# Designing a minibinder against an RNA pseudouridylate synthase

An arginine flanked by a glycine and a threonine marks a loop in our target, an RNA pseudouridylate synthase from Sporolactobacillus inulinus. The sequence may represent just one domain. All structures and binding effects described here are computed, and none is measured.

Target: MLVAKNRFSHERFFKMQKKREIHRRYLACVQGTIDQDQGVIDAPIGRKEGSAIERCVDWREGRRAITHYKVLQRSADWTLVAVRLQTGRTHQIRVHFASIGHPLLGDDLYGGPLTLINRQALHSFEVSFIHPFTGKLMHVHQQCPGDMLRLMHEPINLEKI

Starting binder, 63 residues: NEAEEFVEALFPGFDKEDEDDKKFMKKILEAVEKERERNGGKDNEEEQIKIEQLIIKELAAYQ

Each mutant is compared with the parent, the best design up to that point. Changed residues belong to the binder, and the residues they contact belong to the target.

## The first helix

What does aspartate in place of Glu5 do? The starting binder has no reliable placement, so Glu5 has no known partner.

Result: Predicted binding is about the same, and the parent stays. The shorter acid leaves the placement just as uncertain.

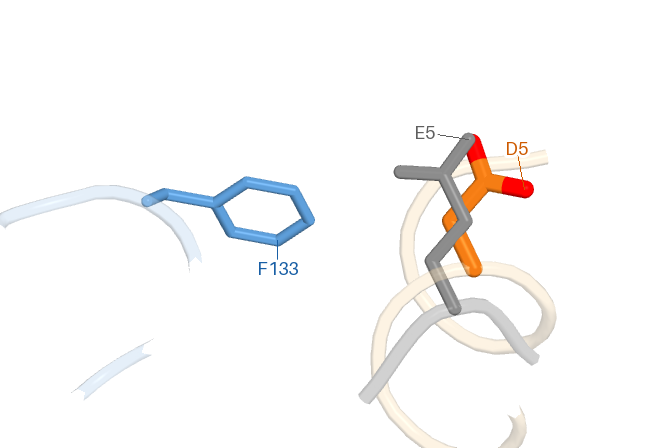
Aspartate in place of Glu5 near target Phe133, with the old side chain gray, the new one orange and target residues blue. These views use one predicted model apiece and draw its polar contacts as dashes; the description keeps to bonds found in a majority of the models.

What about tyrosine in place of Glu2 and phenylalanine in place of Ala9? Neither old residue has contacts that can be assigned.

Result: Predicted binding is stronger, and this mutant becomes the parent. Tyr2 rests on Phe133, while Phe9 meets Gln17, Arg20, Phe129 and Pro132. The rings probably give the helix a nonpolar face to dock with, though their contributions cannot be separated.

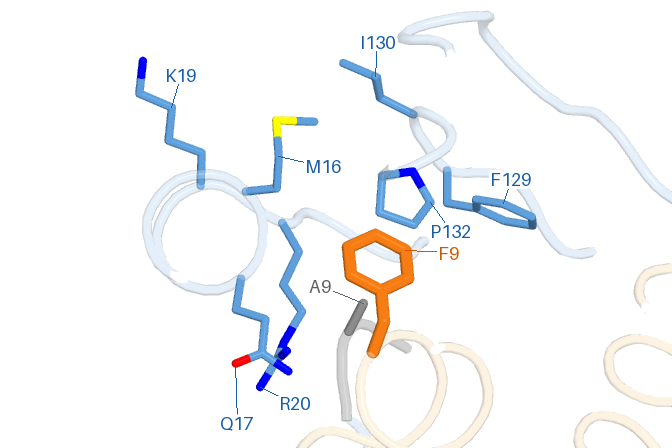
Phenylalanine in place of Ala9, with target Gln17, Arg20, Phe129 and Pro132.

## The second helix and the chain ends

How does the binder fare with glutamate in place of Asp21 and phenylalanine in place of Gln63? Asp21 hydrogen-bonds to Thr90, and Gln63 to Arg24 and the Gly88 backbone.

Result: The mutant scores far above the parent and replaces it. Glu21 forms a salt bridge with Arg89. Phe63 lies against Arg24, Leu85, Gly88 and Arg89, and its backbone hydrogen-bonds to those of Gln92 and Ile93. Binder Leu10, Gly13 and Asp15 also gain contacts, while Asp18 loses its bridge to Arg55. A longer acid and a sheltered ring may both help.

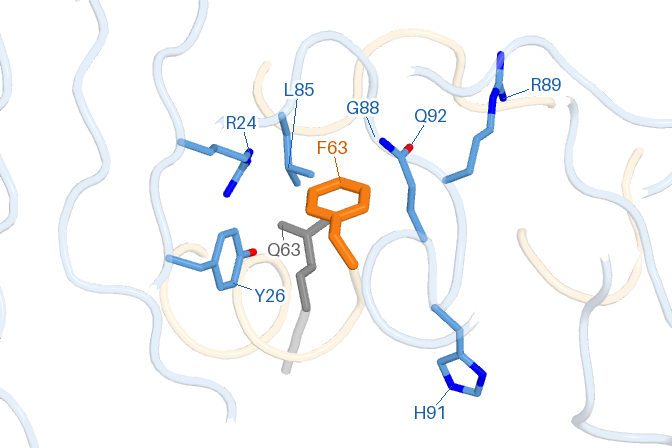
Phenylalanine in place of Gln63, with target Arg24, Leu85, Gly88 and Arg89.

What follows from methionine in place of Tyr2 and tryptophan in place of Asp20? Tyr2 touches Phe133, and Asp20 forms salt bridges with Arg47 and Arg55.

Result: The pair is predicted to be tolerated, without gain, so the parent stays. Met2 still touches Phe133, Trp20 leans on Ile53, and binder Asp18 takes over the bridge to Arg55. These new contacts may offset the lost ones.

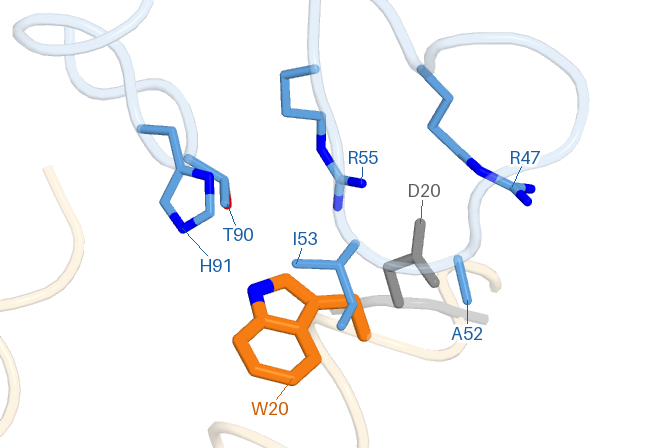
Tryptophan in place of Asp20, with target Arg47, Ile53 and Arg55.

## Around target Phe129 and Tyr26

What happens with lysine in place of Phe6 and methionine in place of Phe11? Phe6 sits against Phe129, His131 and Pro132, whereas Phe11 only grazes Gly88.

Result: Predicted binding is much weaker, and the changes are dropped. The binder no longer docks reliably. A charge on the nonpolar patch is a plausible cause, but Phe11 could also support the binder's own fold.

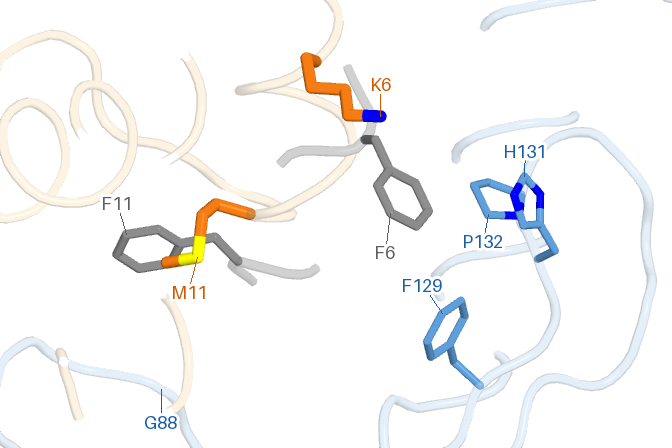
Lysine in place of Phe6 and methionine in place of Phe11, laid onto the parent's pose near target Gly88, Phe129, His131 and Pro132.

And leucine in place of both Asp18 and Ala60? Asp18 pairs with target Arg63, and the Ala60 backbone hydrogen-bonds to Tyr26.

Result: This mutant scores far below the parent and is discarded. It too lacks a dependable placement. Leucine cannot form the salt bridge and may crowd the space at binder position 60. Either could be responsible.

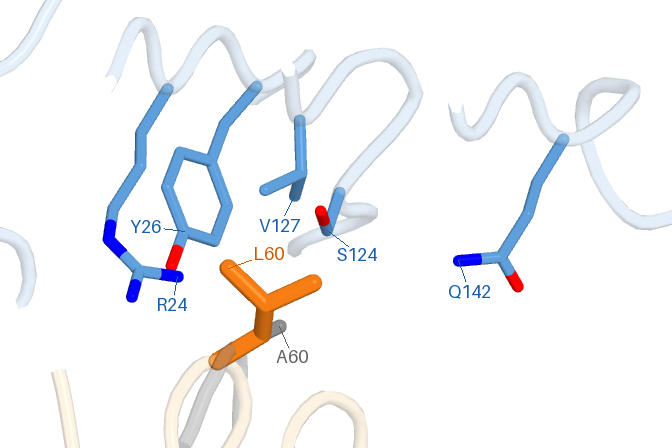
Leucine in place of Ala60, laid onto the parent's pose near target Arg24, Tyr26, Ser124 and Val127.

## The loop around target Arg89

What does aspartate in place of Gly13 do? The glycine backbone hydrogen-bonds to Arg89.

Result: The change is predicted to be advantageous and enters the parent. Asp13 keeps that bond, touches Thr87 and hydrogen-bonds to the Gly88 backbone. Binder Asp18 switches from Arg63 to Arg55. A short acid seems to suit this arginine-bearing loop, making contacts that glycine has no side chain for.

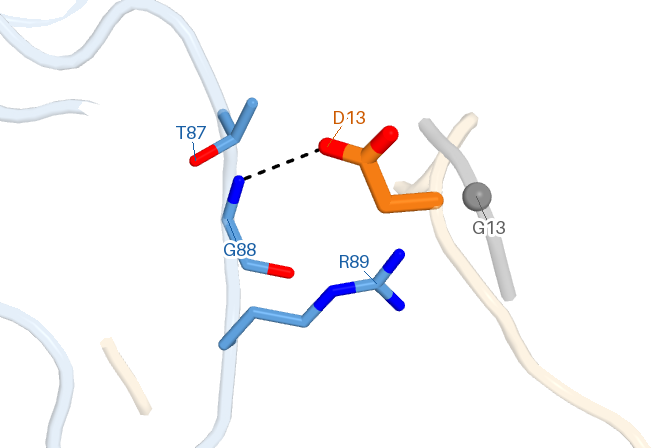
Aspartate in place of Gly13, with target Thr87, Gly88 and Arg89.

## The third helix and the loop before it

How do threonine in place of Ile56 and isoleucine in place of Lys57 fare? Ile56 nestles against Val127, Phe129 and Val140, and Lys57 has no lasting partner.

Result: Predicted binding is weaker, so the parent stands. Thr56 keeps the valines but loses Phe129, while Ile57 reaches Val140 and Gln142. Binder Glu21 loses its bridge to Arg89. The smaller, more polar threonine may cover the patch poorly, though it is not tested alone.

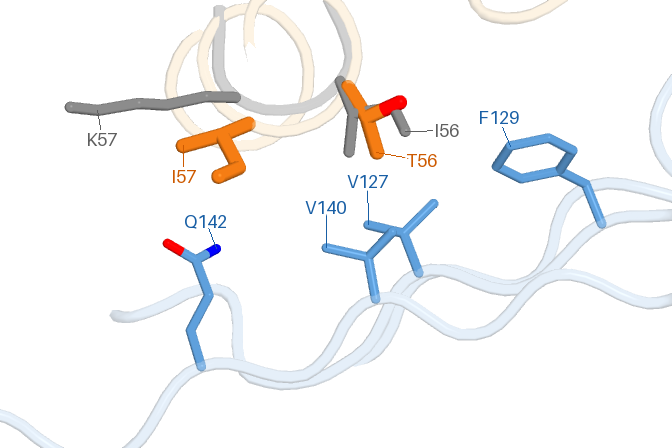
Threonine in place of Ile56 and isoleucine in place of Lys57, with target Val127, Phe129, Val140 and Gln142.

What about alanine in place of Glu52 and glutamate in place of Tyr62? Glu52 touches and hydrogen-bonds to His131, and Tyr62 does the same with Thr90.

Result: The pair is predicted to be very damaging and is not kept. The binder shifts, leaving Ala52 brushing Phe129 and Glu62 with a backbone bond to His91. Losing either original side chain could loosen the helix's hold.

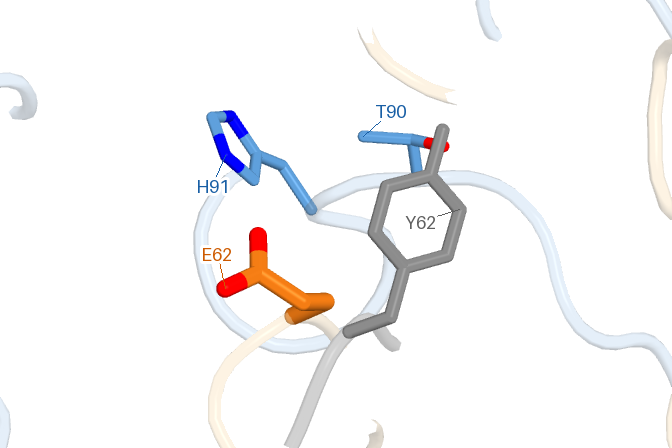
Glutamate in place of Tyr62, with target Thr90 and His91.

Does alanine in place of Lys42 matter? This loop lysine makes no persistent target contact.

Result: The mutant scores level with the parent, which is retained. Ala42 has no steady partner either, as expected away from the interface.

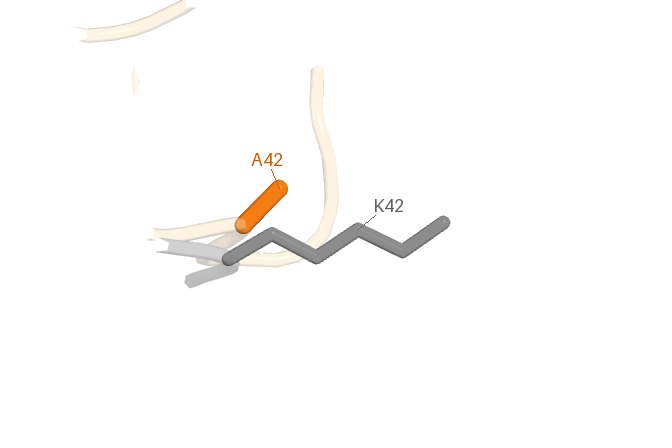
Alanine in place of Lys42, with no target residue close enough to draw.

## Around target Ile22 and His131

What comes of leucine in place of Phe9 and isoleucine in place of Leu10? Phe9 now contacts Lys18, Ile22, Phe129 and Pro132. Leu10 touches Ile22 and Phe129, and its backbone bonds to Arg24.

Result: Predicted binding is far weaker, and neither change is kept. The binder moves, with Leu9 on Pro132 and Phe133, and Ile10 on Phe129 alone. Both lose Ile22, suggesting that shape matters here as well as nonpolar character.

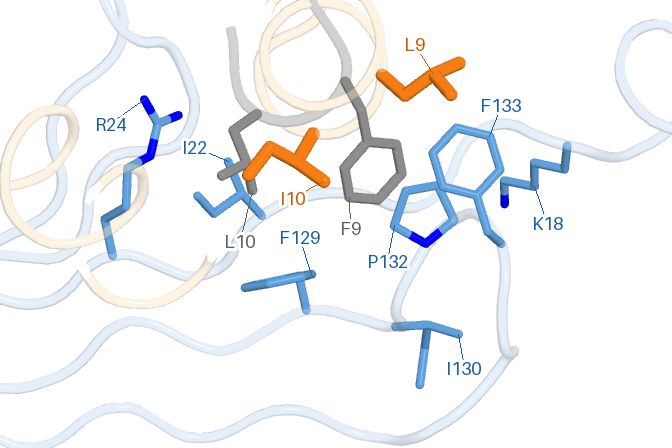
Leucine in place of Phe9 and isoleucine in place of Leu10, with target Lys18, Ile22, Phe129, Pro132 and Phe133.

What does leucine in place of Glu52 do on its own? The glutamate is hydrogen-bonded to His131.

Result: The mutant falls far below the parent in the predictions and is set aside. Leu52 settles on Phe129, the pose shifts, and binder Glu21 loses Arg89. This single change suggests that the polar link to His131 helps position the binder in a way that nonpolar contact does not.

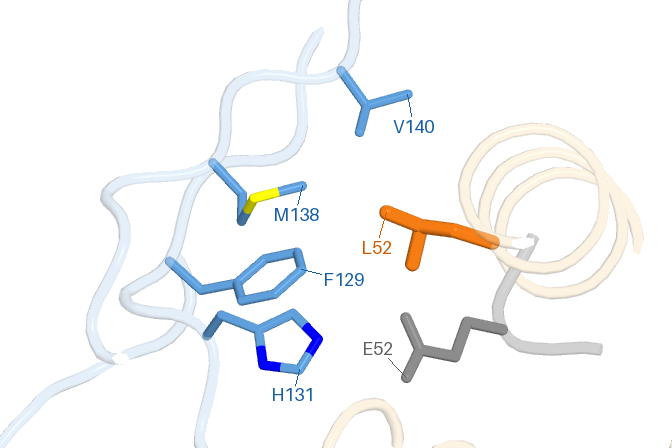
Leucine in place of Glu52, with target Phe129, His131 and Val140.

## Around target Gly88

How about tyrosine in place of Phe11 and threonine in place of Ala60? Phe11 skims Gly88, and Ala60 has its backbone bond to Tyr26.

Result: These changes are predicted to be severely damaging, and the parent stays. Tyr11 only brushes Gly88 and Thr90. Thr60 meets Ser124 without the Tyr26 bond, and binder Tyr62 loses its packing against Thr90. Bulk at position 60 may again be at fault, but both mutants that enlarge it carry another change.

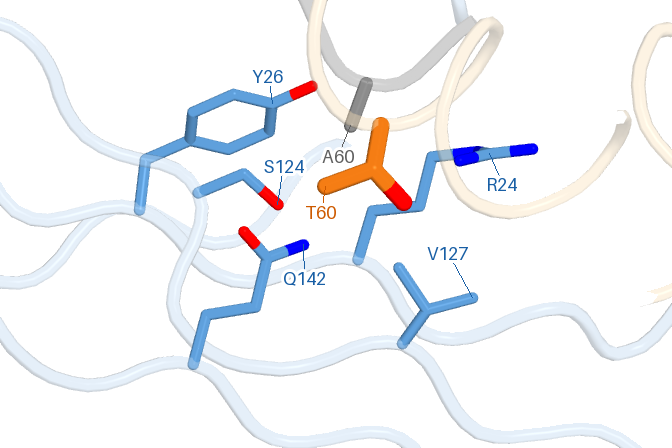
Threonine in place of Ala60, with target Tyr26, Ser124 and Val127.

What happens with tyrosine in place of both Phe9 and Phe63? Phe9 occupies the patch around Ile22 and Phe129, and Phe63 lies among Arg24, Leu85, Gly88 and Arg89.

Result: The mutant scores well below the parent, a large drop, and is discarded. Tyr9 loses Lys18 and Ile22 but gains contacts with Phe14, Arg20 and Ile130, including hydrogen bonds. Tyr63 trades Arg89 for Tyr26 and keeps its backbone bonds. The contacts do not readily explain the drop, although burying a hydroxyl can be costly.

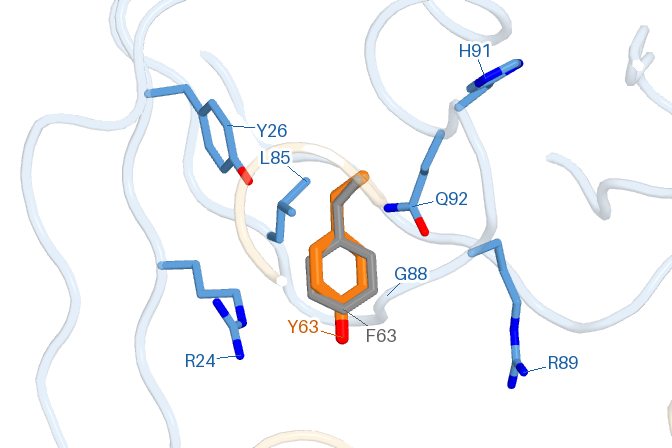
Tyrosine in place of Phe63, with target Arg24, Tyr26, Leu85, Gly88 and Arg89.

What does asparagine in place of Asp13 do? The aspartate touches Thr87 and hydrogen-bonds to Gly88 and Arg89.

Result: Predicted binding is weaker, so aspartate stays. Asn13 still bonds to Gly88 and Arg89 but leaves Thr87. Binder Asp15, Asp20 and Glu21 lose their bridges to Arg63, Arg47 and Arg89 respectively, as other bridges form. Since the two side chains are similar in size, the negative charge probably matters.

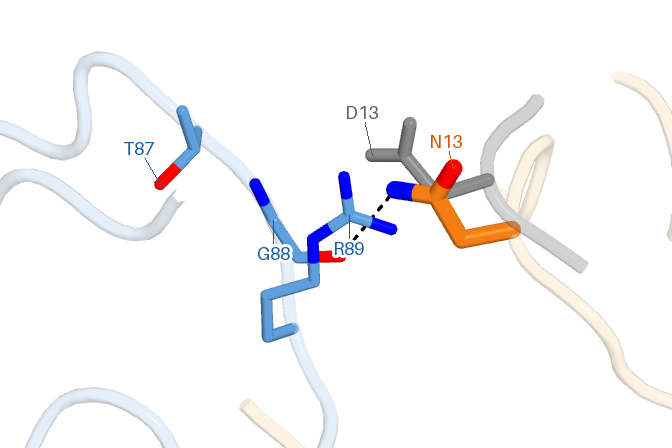
Asparagine in place of Asp13, with target Thr87, Gly88 and Arg89.

What follows from tyrosine in place of Glu52 and leucine in place of Phe63? Glu52 holds His131, while Phe63 combines ring contacts with backbone bonds to Gln92 and Ile93.

Result: Predicted binding is much weaker, and the parent is kept. In a shifted pose, Tyr52 touches Phe129 and Val140 and still hydrogen-bonds to His131. Leu63 makes only glancing contacts and loses the backbone bonds. Leucine may fill the ring's place poorly, though tyrosine's bulk could also displace the binder.

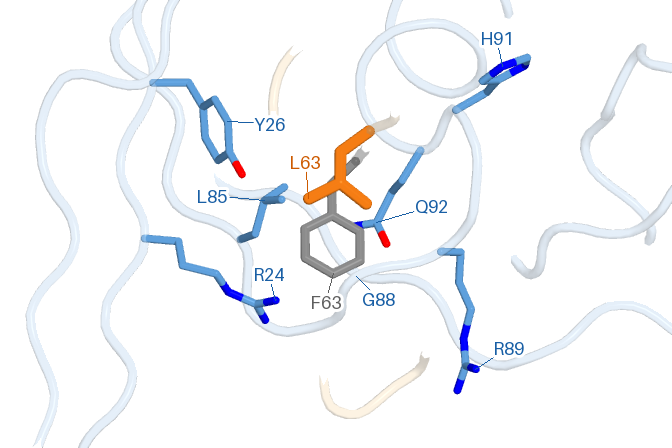
Leucine in place of Phe63, with target Arg24, Leu85, Gly88, Arg89 and Gln92.

## The whole interface

The best design carries Tyr2, Phe9, Asp13, Glu21 and Phe63. It scores far above the starting binder, and its interface is modelled with confidence.

Final binder: NYAEEFVEFLFPDFDKEDEDEKKFMKKILEAVEKERERNGGKDNEEEQIKIEQLIIKELAAYF

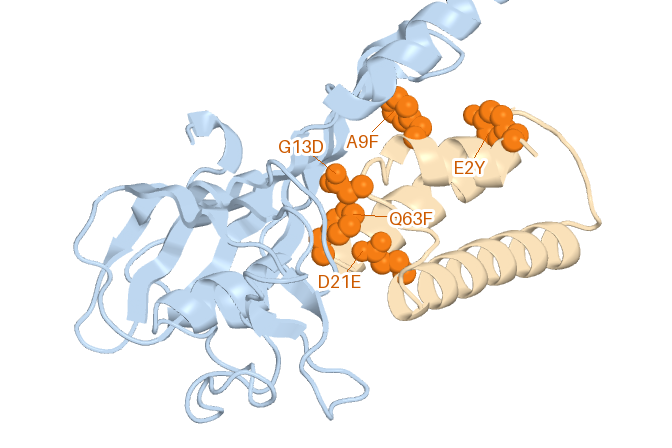
The final complex, with the target pale blue, the binder pale orange and side chains that differ from the start as orange spheres.

The predictions favor nonpolar cover for the target's Ile22, Val127, Phe129, Pro132 and Val140, supplied by binder Phe6, Phe9, Leu10 and Ile56. They also favor phenylalanine at binder position 63 beside target Leu85, small Ala60 by target Tyr26, and Tyr62 on target Thr90. Most of this evidence comes from paired changes.

Single changes give the clearest support to two binder acids: Asp13 at the target's Thr87–Arg89 loop and Glu52 at target His131. Binder Asp15, Asp18, Asp20 and Glu21 add salt bridges to the surrounding arginines, while positions 2, 20 and 42 appear to allow some variation.

The predictions argue against neutralizing Asp13 or making position 52 nonpolar. Less certainly, they discourage enlarging Ala60, replacing Phe9 or Phe63 even with close relatives, and putting polar side chains on the patch around target Phe129.